An antibody Fv against an RNA-binding S4 domain

The surface covered by this antibody combined helices, loops and a little strand, with an exposed tryptophan, an aliphatic patch and several basic side chains. It belonged to an RNA-binding S4 domain-containing protein from the Terrabacteria group. All structures and changes in binding described here were predicted, and none was measured.

Target sequence: MNDESQTIKLDQFLKWAGVVSTGGQAKLLIQTGEIKVNGATETRRGRKLLVGDCVMVQGETYRVELQ

Starting Fv: VH: QVQLVQSGAEVKKPGSSVKVSCEASGVTFYSYIYSWVRQAPGQGLEWMGGIATLANVINYAQKFQGRVTITADGLTSTVYMELSRLRSEDTAVYFCARNIYDDDDSGEAFSIWGQGTMVTVSA VL: DIQMTQSPSSLSASVGDRVTITCRASQSISSELNWYQQKPGKAPSLLIFSASKLASGVPSRFSGSGSGTDFTLTISSLQPEDFATYYCQQDDKLPYTFGQGTKVEIK

Predicted structure:
Amino acid sequence: MNDESQTIKLDQFLKWAGVVSTGGQAKLLIQTGEIKVNGATETRRGRKLLVGDCVMVQGETYRVELQ
Amino acid sequence: QVQLVQSGAEVKKPGSSVKVSCEASGVTFYSYIYSWVRQAPGQGLEWMGGIATLANVINYAQKFQGRVTITADGLTSTVYMELSRLRSEDTAVYFCARNIYDDDDSGEAFSIWGQGTMVTVSA
Amino acid sequence: DIQMTQSPSSLSASVGDRVTITCRASQSISSELNWYQQKPGKAPSLLIFSASKLASGVPSRFSGSGSGTDFTLTISSLQPEDFATYYCQQDDKLPYTFGQGTKVEIK
């Protein structure tokens, strides 16, 4: 996926969607393996998310949606 | 080359509203977070709010909650900021800004700024 | 909200001087600190992001350091085009907040 694709980074998504309150919180959860993207553990805070991707945090699922 | 081009200066009466536009030139409008930052004459910078266009998620600074509305139009690659119930203290230059692109764990620094829109609120 | 306090509010310096500006956050922001330069009548421009990373096209005389709550912008040898106002800004927690600015003036 190149930078011309319509994406949002995982840490940005978590913070802007209100899943975490700070970028540091996002970093910690991601780097300690607490986040799954489409069922797989993701440890890169800069993981690029596409429309339709599902992010799971502590049993709660959040979907990237174009409005 | 990416640019943010804002609408022209406005003169408004107290109690009215203003809507400022910010048109992004480029192919990846939805990949970025757009923010509005204002600066009163001789004063510092103040973040008002922003929108993560892909997720259609909007956040406002508490000071402006209830008076500011940020929207986006992907067809025209334009972000809007509307500020209502204007007061003289709202006289400022209003900037739109877009976050930095970086491959790695960068923050959301404002790497691209619009030219600014002067809004003057006077009786 | 995270308060950002810059020091000094203004300073006078000569071309060639080493200039240091500090920024303190009211709580830890790890390395989520950015620096901007603004000249009169212009939009701000990004100098440093993530505390220490130089933005594209920014001269190497600019450097940033710090983490947690205390951050520093250094200009190793001040040039005529560096007379401007400098702002720090945190992007760790919404709402994003700026320092009050530091005006660097010619002595």
């Amino acid at each position: 996926m190149n930078d011309e694709s319509q994406t949002i980074k995982l840490d940005q998504f978590l913070k802007w969607a209100g899943v975490v309150s700070t970028g540091g919180q996002a970093k910690l959860l991601i780097q300690t393996g607490e986040i799954k993207v489409n069922g797989a553990t993701e440890t890169r805070r800069g993981r690029k998310l596409l429309v339709g991707d599902c992010v799971m945090v502590q049993g709660e699922t959040y979907r990237v949606e174009l409005q | 080359q990416v640019q943010l081009v804002q609408s022209g200066a406005e003169v408004k009466k107290p109690g009215s509203s203003v809507k400022v536009s910010c048109e992004a030139s480029g192919v990846t409008f939805y990949s970025y977070i757009y923010s509005w930052v204002r600066q009163a004459p001789g004063q510092g910078l103040e973040w008002m709010g922003g929108i993560a266009t892909l997720a259609n998620v909007i956040n406002y600074a508490q000071k402006f909650q209830g008076r500011v509305t940020i929207t986006a139009d992907g067809l025209t690659s334009t972000v809007y900021m509307e500020l209502s119930r204007l007061r003289s203290e709202d006289t400022a230059v209003y900037f739109c800004a877009r976050n930095i692109y970086d491959d790695d764990d960068s923050g959301e620094a404002f790497s691209i700024w619009g030219q600014g829109t002067m809004v003057t609120v006077s009786a | 909200d995270i308060q950002m306090t810059q020091s000094p509010s203004s300073l006078s310096a000569s071309v060639g001087d080493r200039v240091t500006i500090t920024c303190r956050a009211s709580q830890s922001i790890s390395s989520e600190l950015n620096w901007y330069q603004q000249k009169p009548g212009k939009a701000p421009s990004l100098l440093i992001f993530s505390a220490s990373k130089l933005a594209s096209g920014v001269p190497s005389r600019f450097s940033g350091s710090g983490s947690g709550t205390d951050f520093t912008l250094t200009i190793s040898s001040l040039q005529p085009e560096d007379f401007a106002t400098y702002y720090c800004q945190q992007d760790d927690k919404l709402p994003y907040t700026f320092g009050q600015g530091t005006k660097v003036e010619i002595k």

Binder residues carry H: for the heavy chain or L: for the light chain, and target residues have no prefix. Numbering runs sequentially along each chain, without an antibody scheme. Each round began from the parent sequence, the best design up to that point.

The first round put glutamate in place of L:Asp92, in CDR-L3, and computed binding went up. Glutamate kept hydrogen bonds to the backbone of Gly23 and Gly24 and added packing against Thr22 and Gly23. Its extra methylene probably fitted this helix end more closely. The replacement was retained.

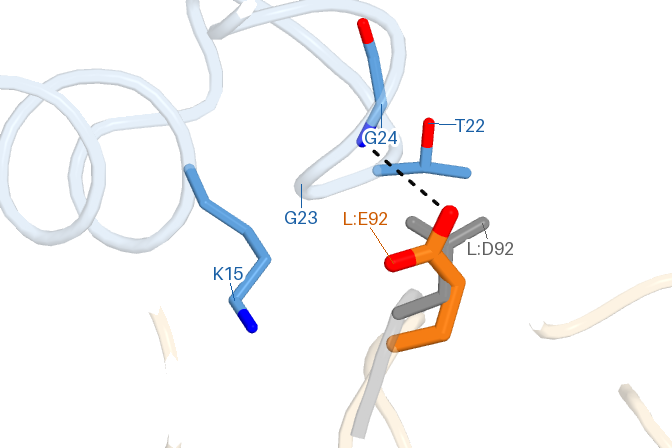
Glutamate in place of L:Asp92 near Thr22, Gly23 and Gly24, with the old side chain gray, the new one orange and the target blue. In every panel, a dashed line is a polar contact in that particular model; the text follows the consensus of the predictions, so the two can differ.

With tyrosine in place of H:Asp104 and leucine in place of L:Asp91, the Fv was less likely to bind, by the model. The CDR-H3 aspartate had made no steady contact, and tyrosine only grazed Lys9. Leucine preserved the backbone hydrogen bond to Lys15. Removing negative charge opposite a basic surface may have been the cost, and both replacements were dropped.

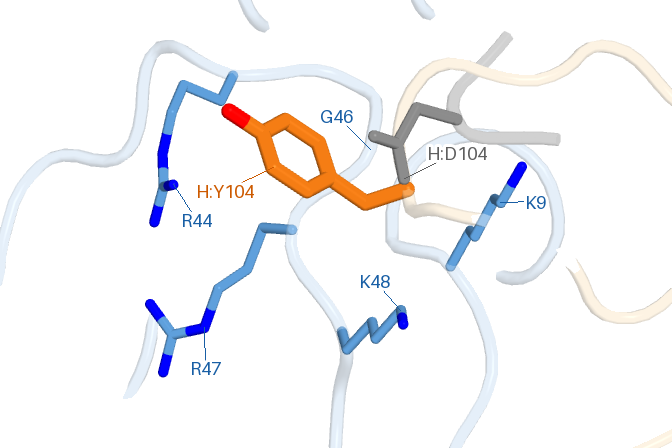
Tyrosine in place of H:Asp104, with Lys9, Arg44, Arg47 and Lys48.

Round three combined isoleucine in place of H:Val57 with threonine in place of H:Ser106, and scored above the parent sequence in the model. In CDR-H2, isoleucine added Phe13 to valine's contacts with Trp16 and Ala17. In CDR-H3, serine had hydrogen-bonded to Arg45, whereas threonine packed against Lys9, Asp11 and Arg45 and hydrogen-bonded to Asp11 and, through its backbone, Gln12. Both slightly larger side chains went forward, their contributions unseparated.

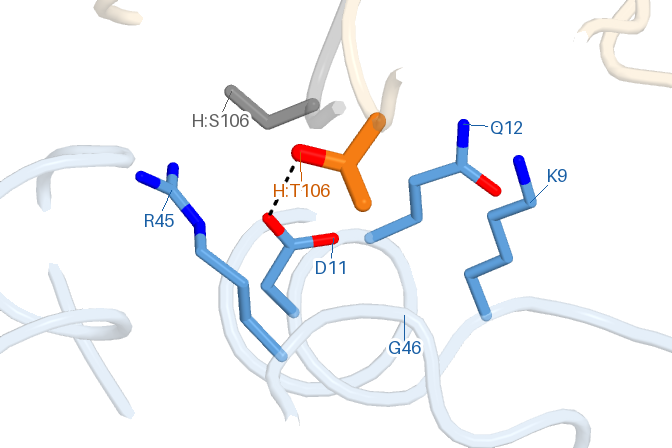
Threonine in place of H:Ser106, with Lys9, Asp11, Gln12 and Arg45.

Next came isoleucine in place of H:Leu54, aspartate in place of H:Asn56 and threonine in place of H:Asp103. Computed binding went down. The CDR-H2 replacements kept their partners, isoleucine against Gln6, Thr7, Ile8, Val51 and Val64, and aspartate against Gln67. Threonine, however, gave up a salt bridge to Lys48, a plausible cause, though neighboring contacts with Trp16 and Phe13 also disappeared. None was kept.

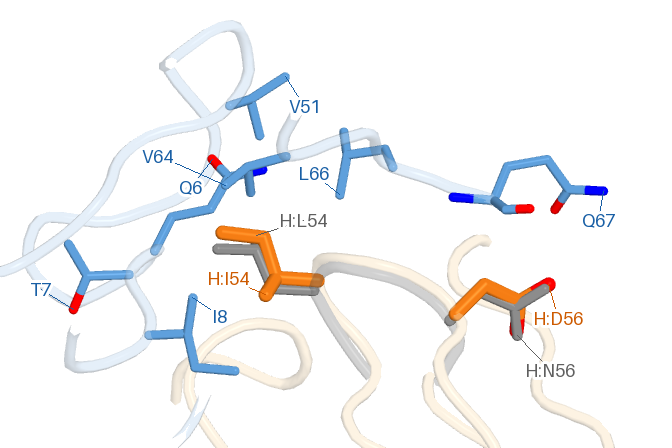
Isoleucine in place of H:Leu54 and aspartate in place of H:Asn56, with Ile8, Val51, Val64 and Gln67.

Proline in place of H:Ser31, together with isoleucine in place of L:Leu94, made the Fv much less likely to bind, by the model. Isoleucine still lay against Trp16 and also reached Lys15. Proline rested on Ser5, Gln6 and Thr7 but lacked serine's hydrogen bond to the Thr7 backbone, and H:Tyr30 and H:Leu54 lost Gln6. The rigid ring may have distorted CDR-H1. The parent sequence stood.

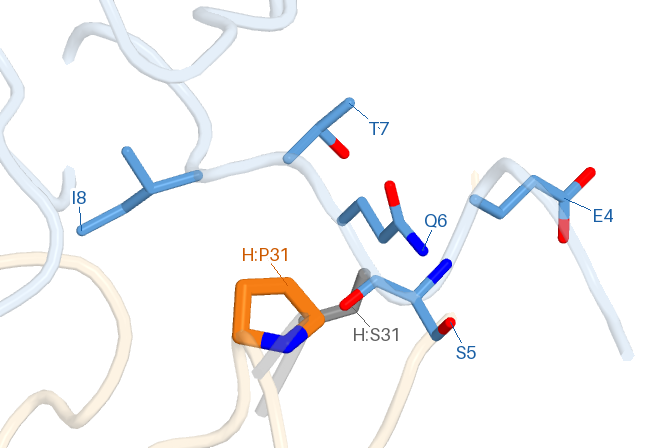
Proline in place of H:Ser31, with Ser5, Gln6 and Thr7.

In round six, arginine in place of H:Ser31 scored below the parent sequence in the model. It merely brushed Glu4, Ser5 and Thr7, and the hydrogen bond to Thr7 was again missing. A short hydroxyl side chain apparently suited this stretch of backbone better, and serine stayed.

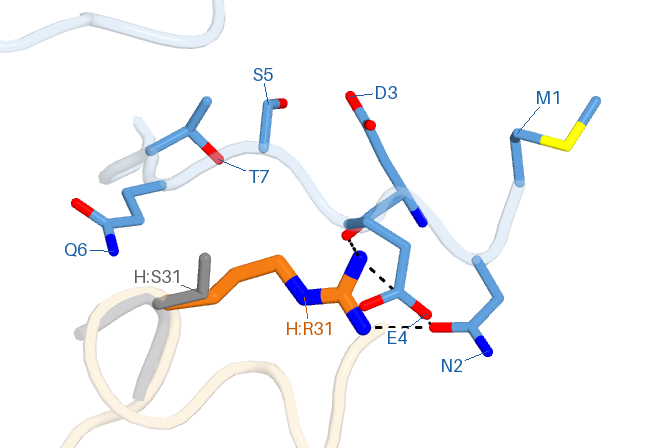
Arginine in place of H:Ser31, with Glu4, Ser5 and Thr7.

Valine in place of H:Ala55 and serine in place of H:Gly107 followed, and computed binding went up. Alanine had packed only against Phe13, while valine also reached Val64 and Glu65. Serine, like glycine, scarcely met Gln12. Fuller coverage of the nonpolar patch was the more visible explanation, although a salt bridge between L:Glu32 and Arg45 also appeared. Both replacements entered the parent sequence.

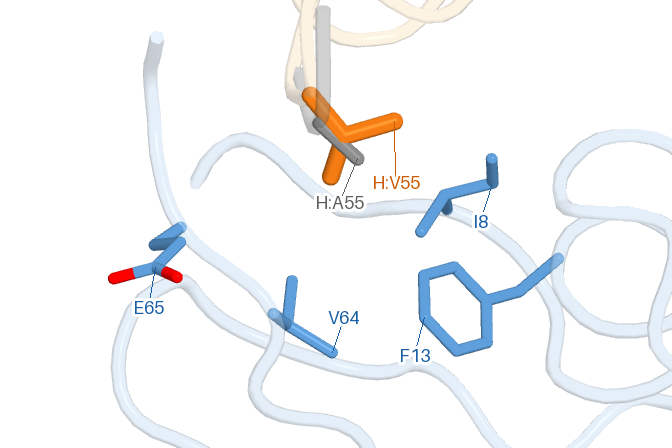
Valine in place of H:Ala55, with Phe13, Val64 and Glu65.

When round eight put tryptophan in place of L:Asp91, computed binding went down. The backbone hydrogen bond to Lys15 survived, but the indole gained no contact, and H:Ala52 and H:Glu108 lost interactions with Trp16. Added bulk or lost charge could have unsettled the neighboring loops. Aspartate remained.

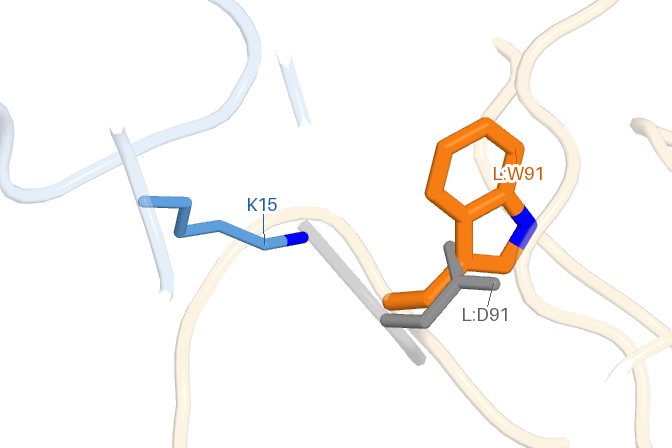
Tryptophan in place of L:Asp91, with Lys15.

Asparagine in place of H:Leu54 scored far below the parent sequence in the model. Leucine had packed against Gln6, Thr7, Ile8 and Val51, and asparagine held only Ile8. The bond from H:Ser31 to Thr7 also broke. A polar amide was presumably a poor match for this aliphatic site, and it was discarded.

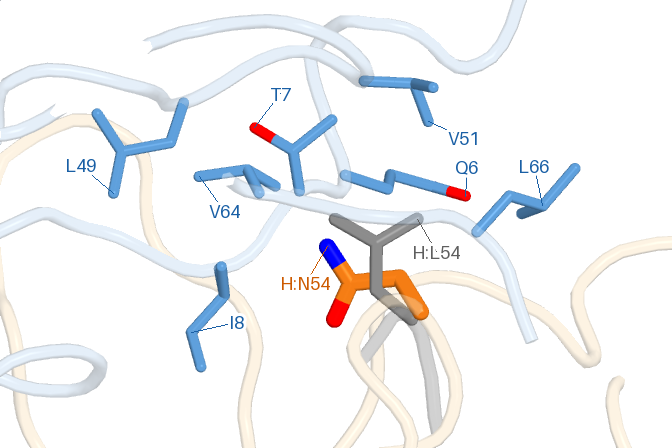
Asparagine in place of H:Leu54, with Gln6, Thr7, Ile8 and Val51.

Round ten tried serine in place of H:Thr106 and aspartate in place of H:Glu108, and computed binding stayed about level. Serine gave up packing against Lys9 and Arg45 but hydrogen-bonded to Asp11 and Gln12. Aspartate preserved the salt bridge to Lys15 and the hydrogen bond to Trp16. Shorter side chains seemed acceptable with their functional groups intact, but the parent sequence was unchanged.

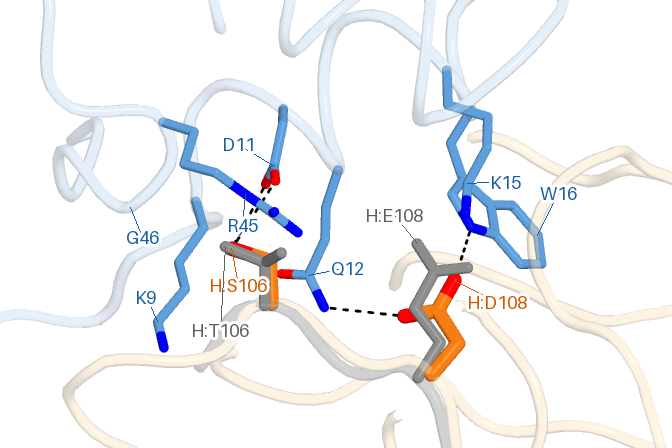
Serine in place of H:Thr106 and aspartate in place of H:Glu108, with Asp11, Gln12, Lys15 and Trp16.

The next variant had asparagine in place of H:Leu54 and serine in place of H:Asn56, and was much less likely to bind, by the model. Serine sat closer to Gln67 than its predecessor, but the new asparagine only skimmed Thr7, Ile8, Leu49 and Leu66. As in round nine, losing leucine's packing probably dominated. Neither was retained.

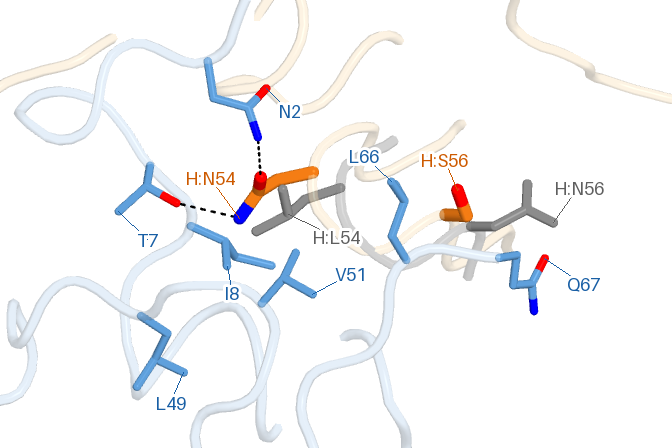
Asparagine in place of H:Leu54 and serine in place of H:Asn56, with Thr7, Ile8, Leu66 and Gln67.

With tyrosine in place of both H:Ser31 and H:Leu54, computed binding went down sharply. H:Tyr31 traded the Thr7 hydrogen bond for packing against Gln6 and Thr7. H:Tyr54 spread to Leu50, Val64 and Leu66 and hydrogen-bonded to the backbone of Leu49 and Val51. Yet H:Val55 lost Val64 and H:Glu108 lost Trp16, suggesting that the rings displaced the rest of the interface. Both were set aside.

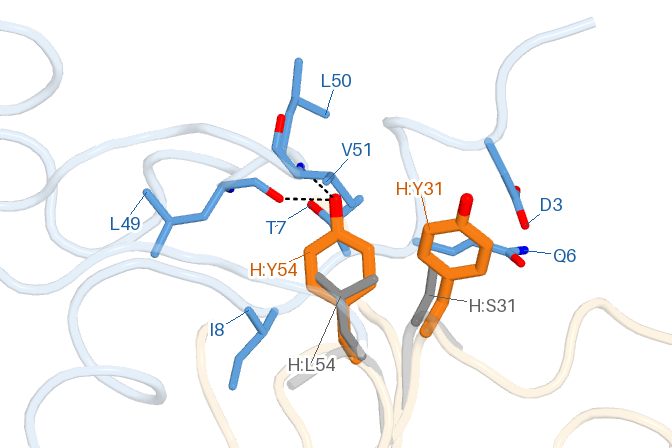
Tyrosine in place of H:Ser31 and H:Leu54, with Gln6, Thr7, Leu49 and Val51.

Round thirteen brought asparagine in place of H:Thr28, arginine in place of H:Tyr30 and aspartate in place of H:Asn56. The Fv became more likely to bind, by the model. Asparagine packed against Gln6, which threonine had only grazed, while arginine kept the backbone hydrogen bond to Gln6 without tyrosine's packing. Aspartate exchanged a faint contact with Gln67 for packing against Leu66. These small shifts did not clearly explain the gain. All three were carried forward.

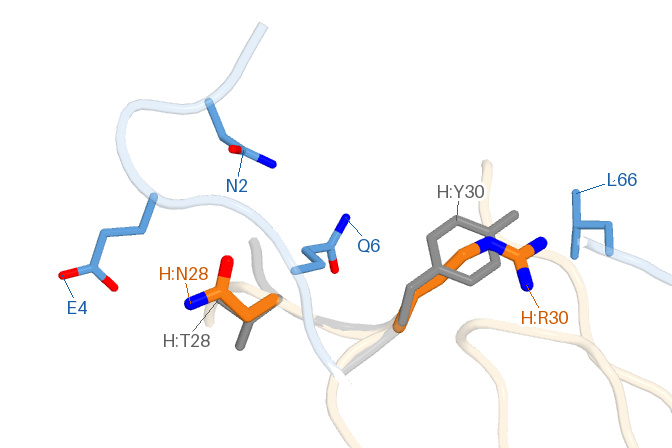
Asparagine in place of H:Thr28 and arginine in place of H:Tyr30, with Glu4, Gln6 and Leu66.

Asparagine in place of both H:Val55 and H:Glu108 scored far below the parent sequence in the model. H:Asn55 stayed with Glu65 and Gln67 but left Val64. H:Asn108 hydrogen-bonded to Gln12, forfeiting the salt bridge to Lys15 and the bond to Trp16. Either the lost nonpolar packing or the lost charge could have been responsible, and the pair was dropped.

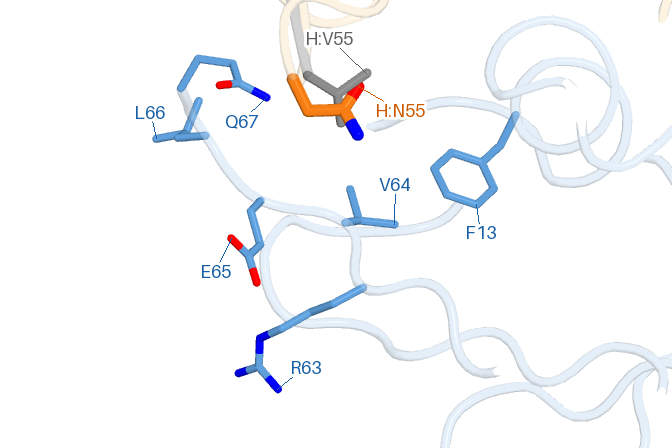
Asparagine in place of H:Val55, with Val64, Glu65 and Gln67.

For tryptophan in place of H:Gly50, threonine in place of H:Val55 and phenylalanine in place of L:Tyr96, computed binding went down steeply. The complex could not be placed reliably, so the new contacts were unknown. Both the glycine and the tyrosine had bordered Trp16, and an added indole may have crowded it. None went forward.

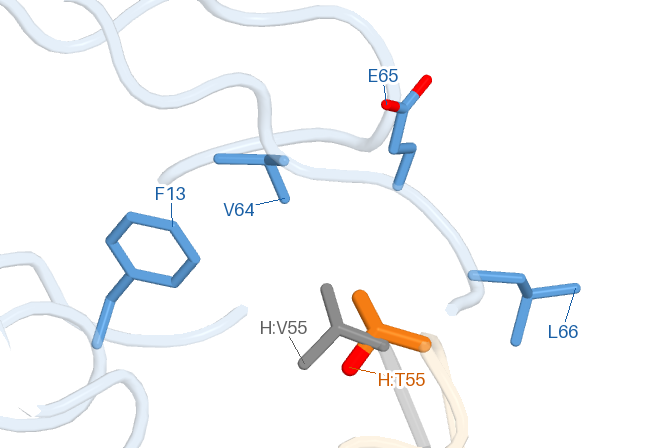
Threonine in place of H:Val55, laid onto the parent sequence's pose, with Phe13, Val64 and Glu65.

Round sixteen put glutamine in place of L:Glu32 and leucine in place of L:Glu92, leaving the Fv less likely to bind, by the model. Glutamine lost the salt bridge from CDR-L1 to Arg45. Leucine kept Thr22 and the backbone bond to Gly23 and gained one to Lys15, but lost the bond to Gly24. Carboxylates appeared to suit this edge, and both glutamates stayed.

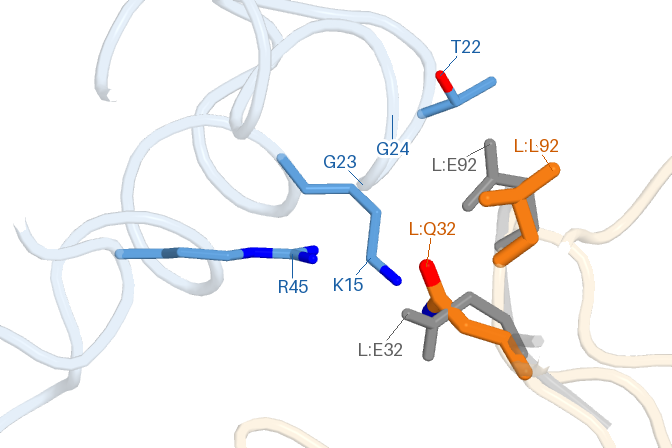
Glutamine in place of L:Glu32 and leucine in place of L:Glu92, with Thr22, Gly23, Gly24 and Arg45.

Histidine in place of H:Val55, paired with proline in place of L:Asp91, scored far below the parent sequence in the model. Histidine packed against Phe13, Val64 and Glu65 and bonded to the Glu65 backbone, but valine's backbone bond to Gln67 vanished. Proline still bonded to Lys15, while removing a charge and perhaps straining CDR-L3. Neither was adopted.

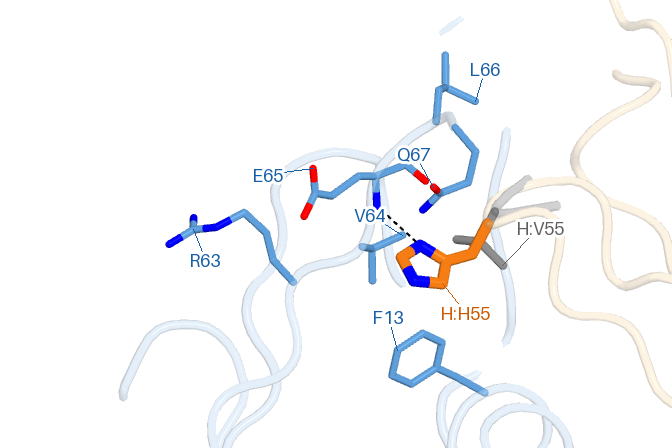
Histidine in place of H:Val55, with Phe13, Val64, Glu65 and Gln67.

With leucine in place of H:Asp56 and tryptophan in place of L:Tyr96, computed binding was essentially unchanged. Leucine met Leu66 as aspartate had, and tryptophan added Lys15 to tyrosine's contact with Trp16. Losses at H:Trp47 and H:Thr106 may have offset this, and the parent sequence was kept.

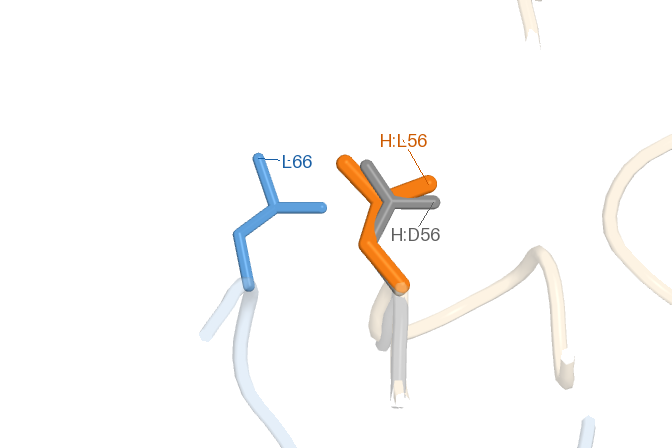
Leucine in place of H:Asp56, with Leu66.

The best design overall was that of round thirteen, with H:Asn28, H:Arg30, H:Val55, H:Asp56, H:Ile57, H:Ser107, H:Thr106 and L:Glu92. In the model it scored far above the starting Fv, and its interface was predicted with confidence.

Final Fv: VH: QVQLVQSGAEVKKPGSSVKVSCEASGVNFRSYIYSWVRQAPGQGLEWMGGIATLVDIINYAQKFQGRVTITADGLTSTVYMELSRLRSEDTAVYFCARNIYDDDDTSEAFSIWGQGTMVTVSA VL: DIQMTQSPSSLSASVGDRVTITCRASQSISSELNWYQQKPGKAPSLLIFSASKLASGVPSRFSGSGSGTDFTLTISSLQPEDFATYYCQQDEKLPYTFGQGTKVEIK

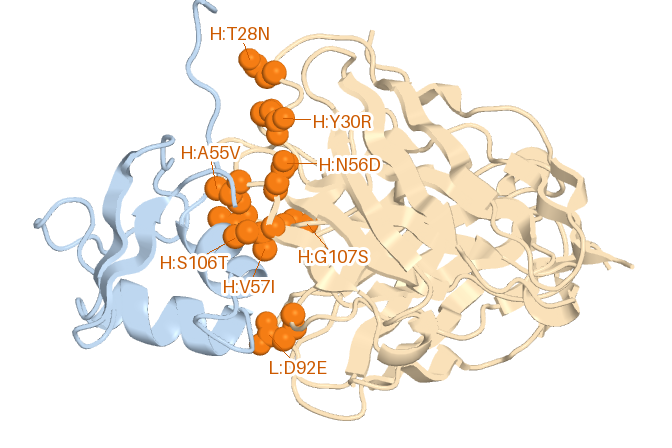
The final complex, with the target pale blue, the binder pale orange and side chains that differ from the start as orange spheres.

The predictions favored moderately sized aliphatic side chains in CDR-H2: H:Leu54 against Ile8 and Val51, H:Val55 against Val64, and H:Ile57 against Trp16 and Ala17. Trp16 was further enclosed by H:Ile33, H:Trp47, H:Ala52, H:Asn59, L:Leu94 and L:Tyr96. They also favored acids facing the basic residues, with H:Glu108 at Lys15, H:Asp103 at Lys48 and L:Glu32 at Arg45, along with L:Asp91 near Lys15 and L:Glu92 at Gly23 and Gly24. Small hydroxyl side chains suited H:Ser31 at the Thr7 backbone and H:Thr106 at Asp11, while position H:56 appeared permissive.

They disfavored polar replacements at H:54 and H:55, bulk or proline at H:31 and L:91, and removal of the acids, although much of this evidence came from combined replacements. Modest extensions that preserved existing interactions tended to fare better in the model than large side chains that simply touched more of the target.